Mutations in a nanobody directed at a Shinella DUF4926 protein

The starting nanobody (VHH) covered a surface of short strands, loops and helical edges, where acidic side chains lay beside exposed hydrophobic ones. The target was a DUF4926 domain-containing protein from an unclassified Shinella, and the sequence used may be just one domain of it. All structures and binding outcomes were computed predictions, not measurements.

Target: MIGQYDYIFRHYGVRPVVGGRVEHTVTGEFGTILKEADTHKHYVHVRFDGCDQPGLCHPMELDFLAPDEIEGASAPSSSGTGGTNDVA

Starting nanobody: EVQLVESGGGLVQPGGSLRLSCAASGRIPSVKIMGWYRQAPGKGRELVAGIIVRVGVTGYADSVKGRFTISRDNAKNTLYLQMNSLRPEDTAVYYCAFHGRPRTGGRLRRVHYWGQGTLVTVSS

Co-folded model of the target and the binder:
Amino acid sequence: MIGQYDYIFRHYGVRPVVGGRVEHTVTGEFGTILKEADTHKHYVHVRFDGCDQPGLCHPMELDFLAPDEIEGASAPSSSGTGGTNDVA
Amino acid sequence: EVQLVESGGGLVQPGGSLRLSCAASGRIPSVKIMGWYRQAPGKGRELVAGIIVRVGVTGYADSVKGRFTISRDNAKNTLYLQMNSLRPEDTAVYYCAFHGRPRTGGRLRRVHYWGQGTLVTVSS
Repeated sequence: MIGQYDYIFRHYGVRPVVGGRVEHTVTGEFGTILKEADTHKHYVHVRFDGCDQPGLCHPMELDFLAPDEIEGASAPSSSGTGGTNDVA
Repeated sequence: EVQLVESGGGLVQPGGSLRLSCAASGRIPSVKIMGWYRQAPGKGRELVAGIIVRVGVTGYADSVKGRFTISRDNAKNTLYLQMNSLRPEDTAVYYCAFHGRPRTGGRLRRVHYWGQGTLVTVSS
């Protein structure tokens, strides 16, 4: 844990946890956080479900999922126009 | 239904400035991330700037850092993007988005609200 994603923690107040789950805010894809990459220390290393190759993601493109949020982590949703619900 | 409406796009010369606004038609509880994204023709949609709501921290894509500023007005339920020192490569449709995990009927949901976009063209 210490020595993983220290730059992101200092600059964004969140620490990506290796093995943690994320949702990509643009694509809606879910993925798993990997050990930080050798380069680009300001990016999160992620393997998205169904993809063989991991990628580097800007922290602001990721929703870092809490354990109780993972049950709602279903197949990626489309990034369409705004939806109804959830305001109340 | 909550709707996001962007405004402030237009044609501007290189080196110019624009200020984009994003108004939400209602309150979106449990928002985790607010942001501006853009899509140039033939390219995928990419992050421009975001706010992590829980900690109040702003962040920027490398290509706009130092030139763009994201801000919000909670009282008006409005998100802004101040774009300075614009370049032709900033030409794109700009979208605002709110991402959250509210509870509906006691269940966690996931919501992604996107605006319809506002076109920014940077050209002589």

Residues were numbered sequentially along each chain, without an antibody numbering scheme. In the starting model, binder K32 (CDR1) formed salt bridges with target D63 and E69, while binder R101 and R110 (CDR3) paired with target E23. Binder I52 and V57 (CDR2) lay against target Y12, and framework residues met target V26, H42, Y43, H58, M60 and E61. Each round mutated the best design so far, the incumbent, and was compared with it.

Round 1. I51->V in CDR2 was combined with R103->S and R109->Y in CDR3. By the model's reckoning, the variant bound about as well as the incumbent, which was retained. Binder S103 gave up the arginine's salt bridge to target D68, whereas binder Y109 settled against target S74 and A75 in a shifted pose. Binder position 51 still only grazed target M60. Loss and gain may have cancelled, or both may have been minor.

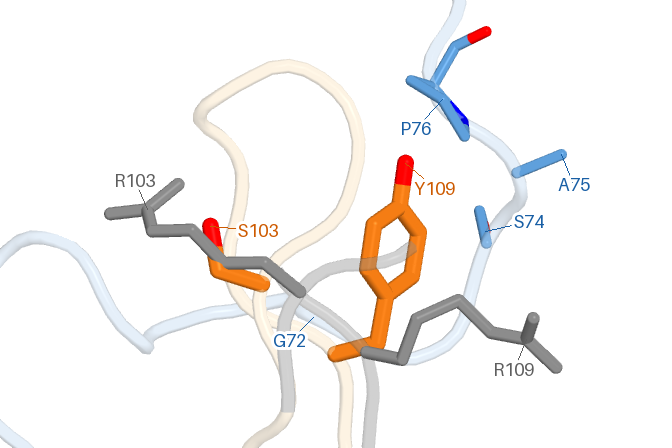
R109->Y and R103->S near target G72, S74, A75 and P76, with the old binder laid onto the new pose, old side chains gray, new ones orange and target residues blue. Throughout, dashed lines are the polar contacts of just the one model drawn; the text counts only contacts that most of the models share.

Round 2. The mutations were G59->R in CDR2 and R101->K and L108->M in CDR3. Together they hurt predicted binding severely, and no reliable complex emerged. Binder G59 had lightly touched target Y12 and M60, while binder R101 and L108 had rested on target E69. Replacing glycine with a long, charged side chain was the most drastic step, but its effect was not isolated.

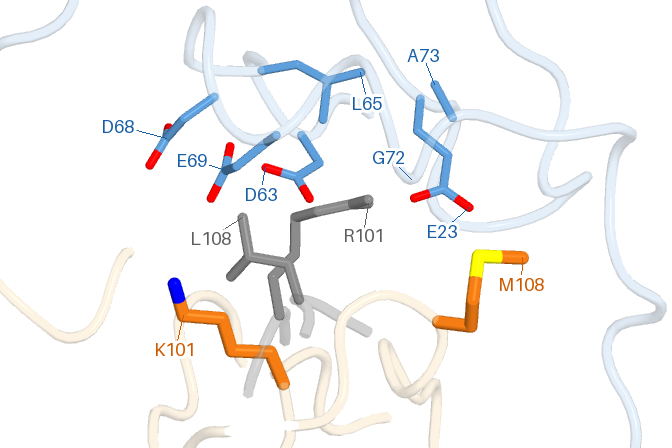
R101->K and L108->M laid onto the earlier pose, near target E23, D63, L65, D68 and E69.

Round 3. In the CDR3 variant R101->I, L108->I and R110->K, the modelled association was weaker than in the incumbent. Binder I101 still touched target E69 but could not pair with E23, and binder I108 lay against target D68 and E69. Binder K110 formed salt bridges with target E23 and D63 but lacked the arginine's contacts with F30 and the G28 backbone. The salt bridge from binder R103 to target D68 also disappeared. These losses may have added up.

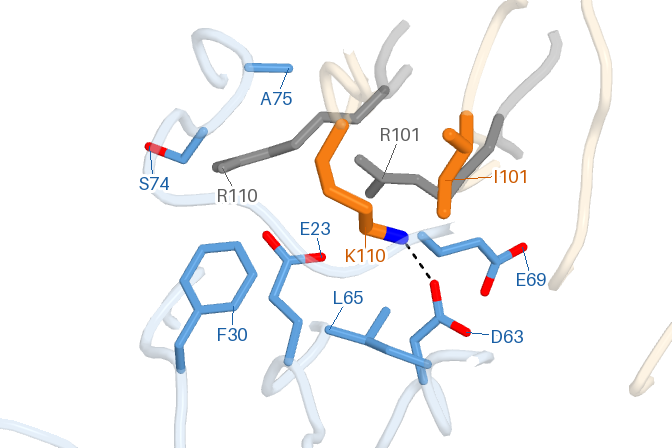
R110->K and R101->I with target E23, F30, D63, L65 and E69.

Round 4. Applied together, K32->R, I51->P and R109->K were predicted to be highly detrimental. The model could not place the binder with confidence. Of the original binder residues, only K32 had been closely engaged, at target D63, F64 and E69, and arginine preserved its charge. Proline, which lacks a backbone amide hydrogen, may have distorted the strand leading into CDR2.

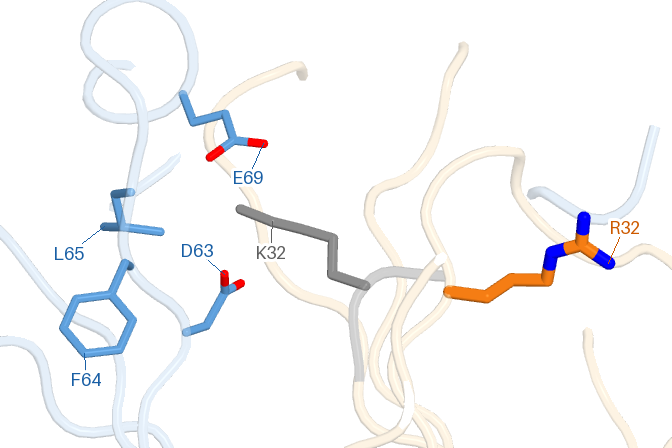
K32->R laid onto the earlier pose, near target D63, F64, L65 and E69.

Round 5. With G26->F in CDR1 and R101->D and Y113->T in CDR3, the modelled binder held the target far less firmly. None of the new side chains made a lasting contact, although binder H112 reached target T25. Binder R101 had engaged target E23, L65 and E69, whereas the other two positions had contributed little or no contact. Repulsion between the new aspartate and those glutamates was a plausible cause.

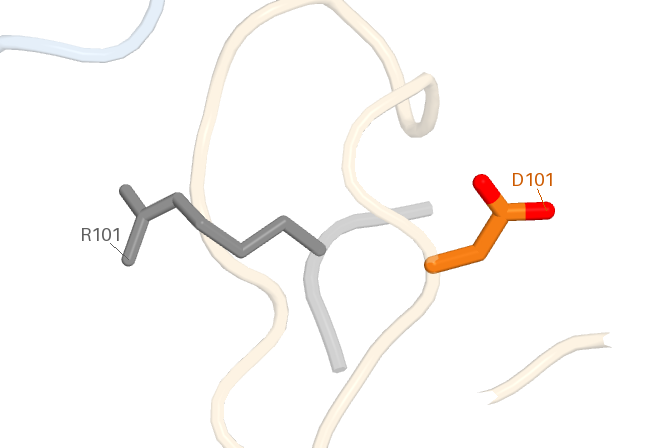
R101->D, with the old binder laid onto the new pose and no target residue close enough to be drawn.

Round 6. G50->T and G59->V in CDR2 were combined with R110->T. By the model's reckoning, this was a much weaker binder than the incumbent, without a dependable pose. Both binder glycines had sat at the edge of target M60, where branched side chains might not fit. Threonine also removed the charge with which binder R110 had paired with target E23.

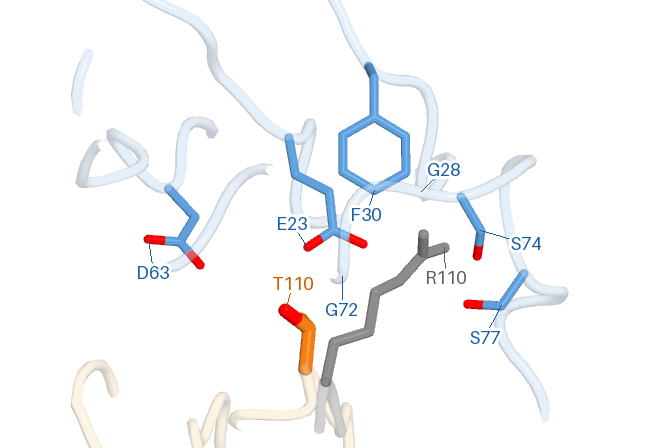
R110->T laid onto the earlier pose, near target E23, G28, F30 and D63.

Round 7. The I52->K mutation was roughly neutral for predicted binding and was not adopted. Binder I52 had nestled against target Y12, V14 and M60. The lysine instead lay along target M60 and F64 and hydrogen-bonded to the backbone of P59 and L62, its amino group suiting carbonyl oxygens. In the shifted pose, binder H99 gained contacts with target E23 and D63, but binder K32, Y37 and D62 each lost a hydrogen bond, suggesting an even trade.

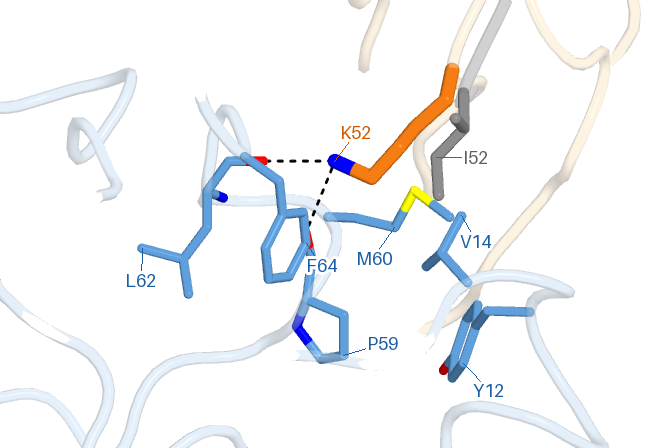
I52->K with target Y12, V14, P59, M60, L62 and F64.

Round 8. In the R101->Q variant, the computed association was about as strong as in the incumbent, which stayed in place. Glutamine gave up the salt bridge to target E23 but touched E69 and hydrogen-bonded to its backbone. Binder R110 picked up a salt bridge to target D63, while binder R103 lost its link to D68 and binder K32 its bond to the F64 backbone. A positive charge at binder position 101 thus appeared dispensable.

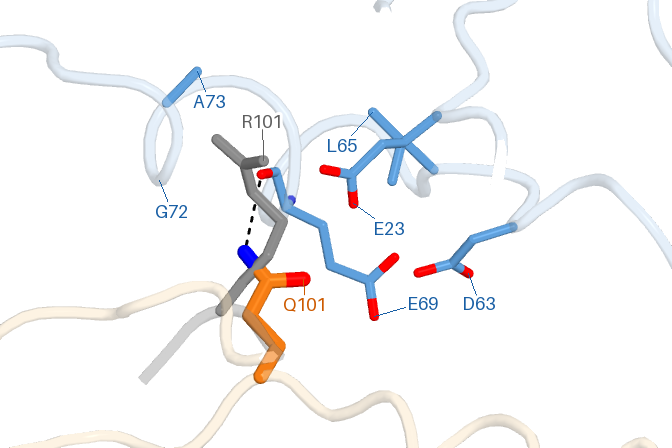
R101->Q with target E23, D63, L65 and E69.

Round 9. Applied to CDR1, P29->D was predicted to be about neutral, and the incumbent was kept. Neither proline nor aspartate made a persistent contact with the target. Although the pose moved, the added negative charge was probably too peripheral to matter.

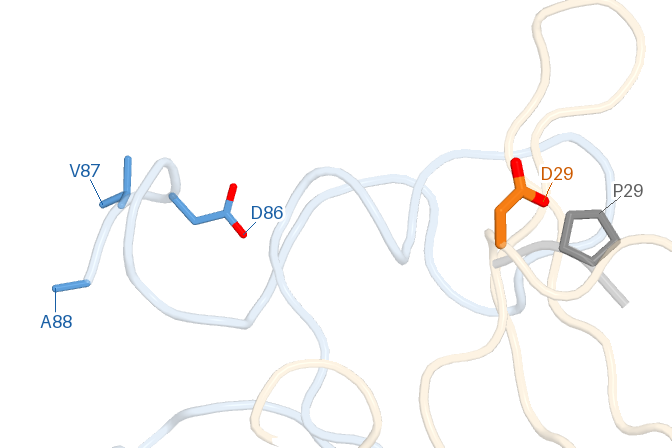
P29->D with target D86, V87 and A88.

Round 10. With I28->Y, K32->R and R101->K, the binder was predicted to hold the target less firmly. Binder position 28 remained out of contact. Binder R32 kept the salt bridges to target D63 and E69 but not the hydrogen bond to the F64 backbone, and binder K101 paired with target D63 instead of E23. Binder I33 and I52 slipped off target D63 and V14, respectively. Conserving the charges evidently did not conserve the fit.

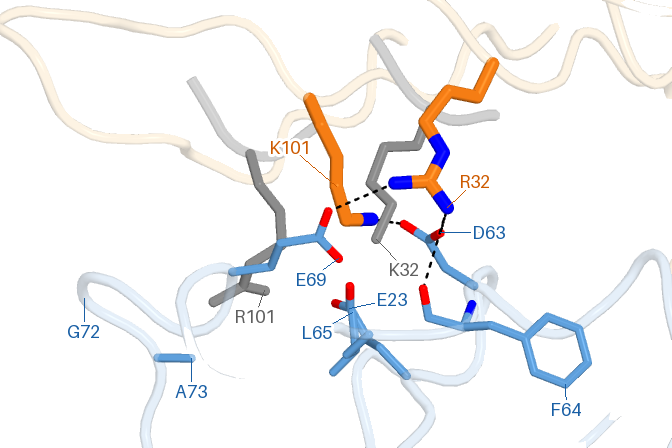
R101->K and K32->R with target E23, D63, F64 and E69.

Round 11. By the model's reckoning, the G59->D variant was a far weaker binder than the incumbent. No trustworthy pose was found. This single mutation showed that binder G59 mattered despite only brushing target Y12 and M60, although either the size or the charge of aspartate could have been responsible.

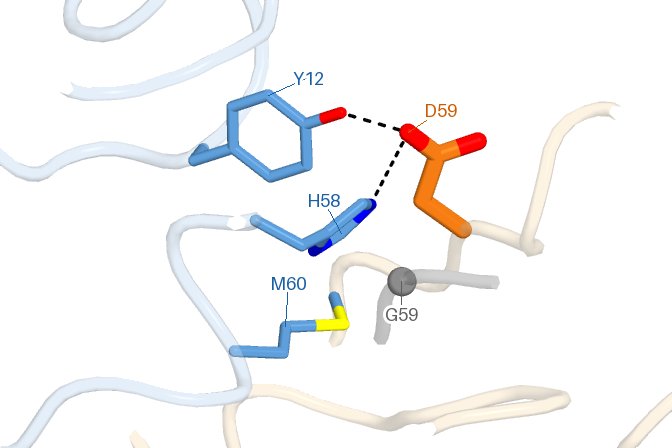
G59->D with target Y12, H58 and M60.

Round 12. The G59->S mutation hurt predicted binding severely. Even this small, uncharged side chain left the complex unresolved, so charge alone could not explain the position's sensitivity. Glycine may have allowed a close approach to target Y12 and M60, or a backbone conformation that other residues disfavor.

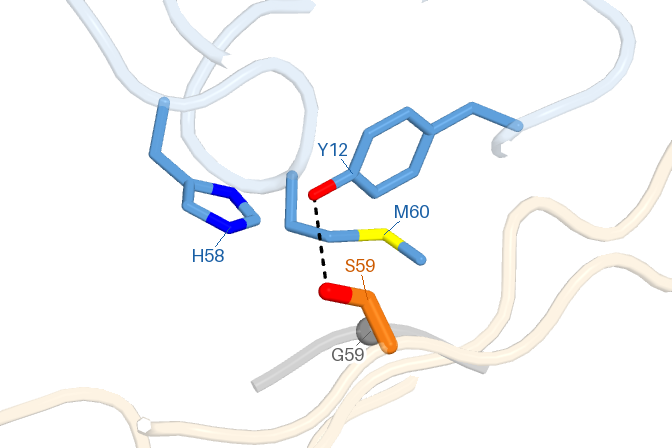
G59->S with target Y12, H58 and M60.

Round 13. In the variant carrying I51->V, G59->S and R110->K, the modelled association was much weaker than in the incumbent. Its pose was uncertain. Serine at binder position 59 had done as much alone, so little could be learned about the valine near target M60 or the lysine near target E23.

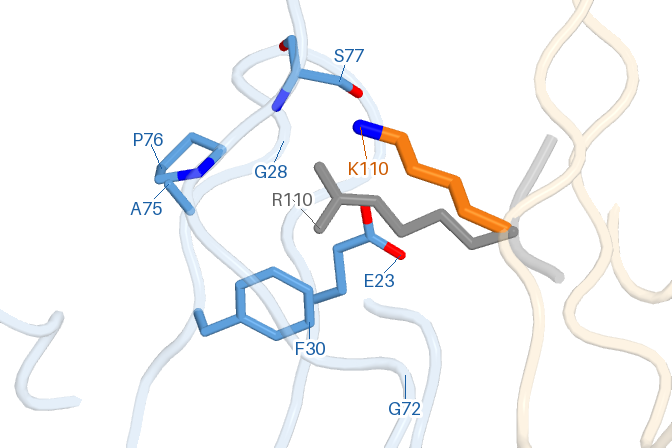
R110->K laid onto the earlier pose, near target E23, G28 and F30.

Round 14. Applied together, K32->G, I52->V and Y113->F were predicted to be strongly detrimental. Glycine erased all contacts of binder position 32 with target D63, F64 and E69. The shorter binder V52 lost target Y12 and V14 and scarcely reached M60, and binder F113 made no lasting contact. New interactions, including a salt bridge from binder R101 to target E69, apparently could not offset the shortening of two interface side chains.

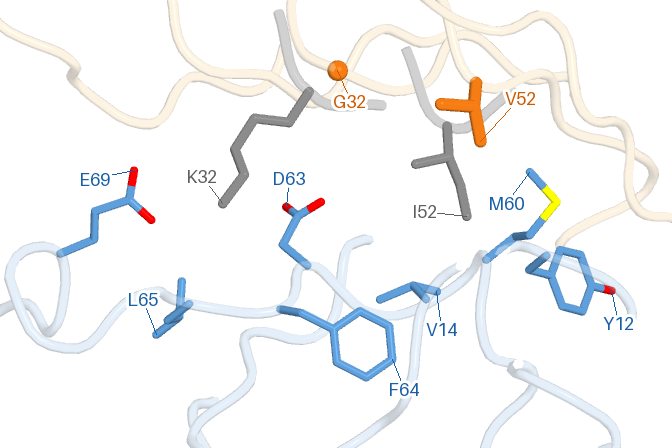
K32->G and I52->V with target Y12, V14, M60, D63, F64 and E69.

Round 15. With I33->L in CDR1 and G50->M and R54->K in CDR2, the binder was expected to hold the target much less firmly. The model settled on no credible arrangement. Binder I33 had rested on target D63, and binder R54 had only skimmed target G13 and V14. As those two replacements were conservative, crowding between binder M50 and target M60 was the likelier, though unproven, explanation.

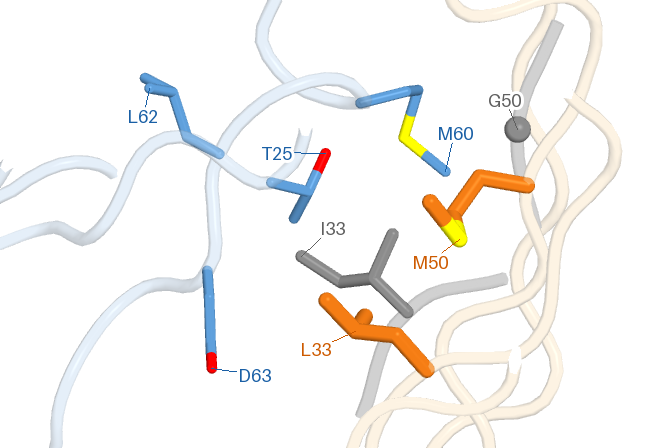
I33->L and G50->M with target T25, M60, L62 and D63.

Round 16. K32->R, I52->K and L108->Y were combined. By the model's reckoning, the variant was a stronger binder than the incumbent, and it took over that role. Binder R32 preserved all the lysine's contacts, including the bond to the target F64 backbone. Binder K52 again reached the backbone of target P59 and L62, and binder H99 again gained target E23 and D63. The larger binder Y108 covered target D68 as well as E69. Because I52->K alone had been neutral, the gain probably required one or both of the other mutations.

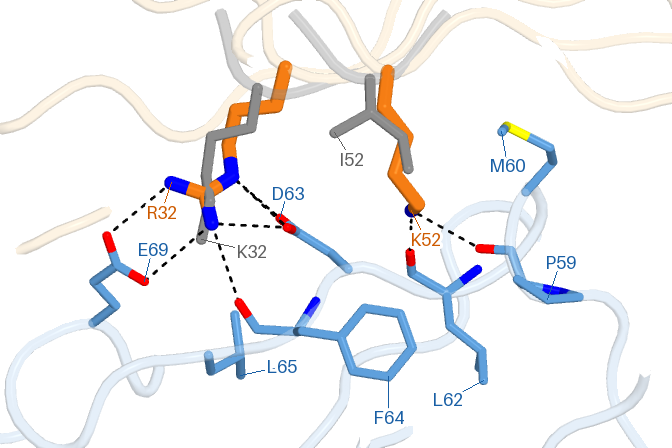
K32->R and I52->K with target P59, M60, L62, D63, F64 and E69.

Round 17. G50->I, G59->V and R107->Q were introduced into the new incumbent. They hurt predicted binding severely, leaving no convincing pose. Binder R107, in CDR3, had hydrogen-bonded to the backbone of target G72. Given the earlier results at binder position 59, added bulk beside target Y12, H58 and M60 seemed the more probable cause.

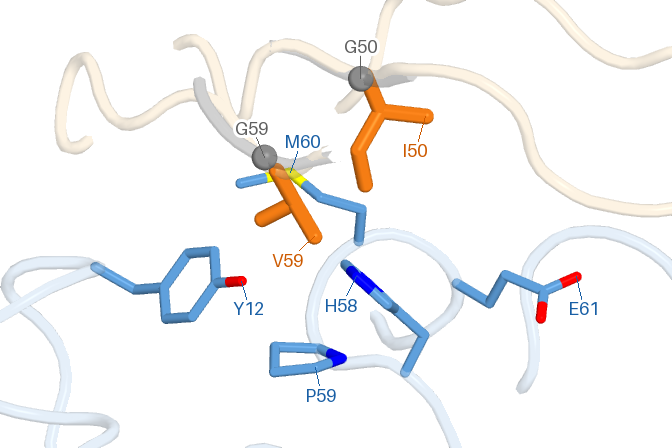
G59->V and G50->I laid onto the earlier pose, near target Y12, H58, M60 and E61.

Round 18. In the G59->P variant, the computed association was far weaker than in the incumbent. The binder could not be reliably positioned. Proline both added bulk beside target Y12, H58 and M60 and restricted the backbone, so the result fitted either explanation for the preference for glycine.

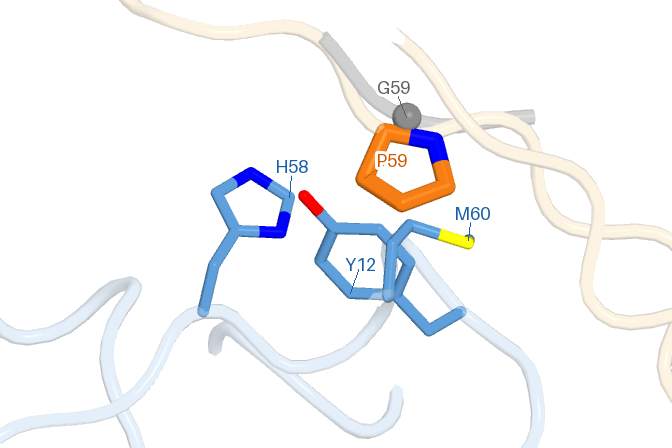
G59->P with target Y12, H58 and M60.

Round 19. Applied to CDR3, H99->Y was predicted to be beneficial, and the variant became the incumbent. Tyrosine kept the histidine's hydrogen bonds to target E23 and D63 and its packing against T25 and D63, and added packing against E23. Binder R32 and I33 no longer rested on target D63, and R32 lost its bond to the F64 backbone. The larger ring probably filled the site better while its hydroxyl suited the carboxylates.

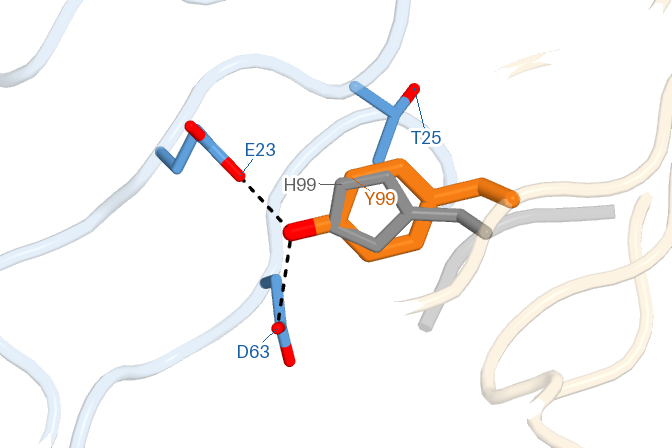
H99->Y with target E23, T25 and D63.

The best design overall carried K32->R, I52->K, H99->Y and L108->Y. It was predicted to bind far better than the starting nanobody, with a confidently modelled interface.

Final nanobody: EVQLVESGGGLVQPGGSLRLSCAASGRIPSVRIMGWYRQAPGKGRELVAGIKVRVGVTGYADSVKGRFTISRDNAKNTLYLQMNSLRPEDTAVYYCAFYGRPRTGGRYRRVHYWGQGTLVTVSS

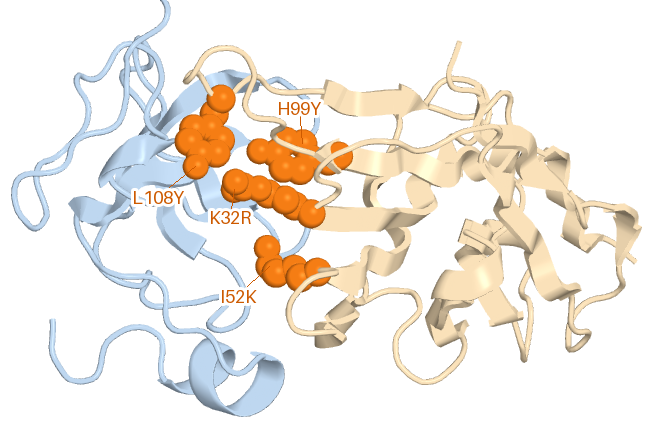
The whole final complex, with the target pale blue, the binder pale orange and side chains that differ from the start as orange spheres.

The predictions favored a binder that met the acidic target residues E23, D63 and E69 with positive charges and hydrogen-bond donors. That meant a long basic side chain at binder position 32, arginine at 110 and tyrosine at 99, the only individually demonstrated gain. Binder position 101 accepted arginine or glutamine, and tyrosine at 108 lay against target E69. Position 52 needed reach, either isoleucine for hydrophobic packing or lysine for the backbone of target P59 and L62. Binder Y37 and W114 on target V26, L47 on H58 and E61, and V57 on Y12 provided packing that was never varied.

Above all, the predictions favored keeping glycine at binder position 59, beside target M60. They also argued against enlarging binder G50, placing an acid at 101, proline at 51, or shortening 32 and 52, although those mutations were tested only in combinations.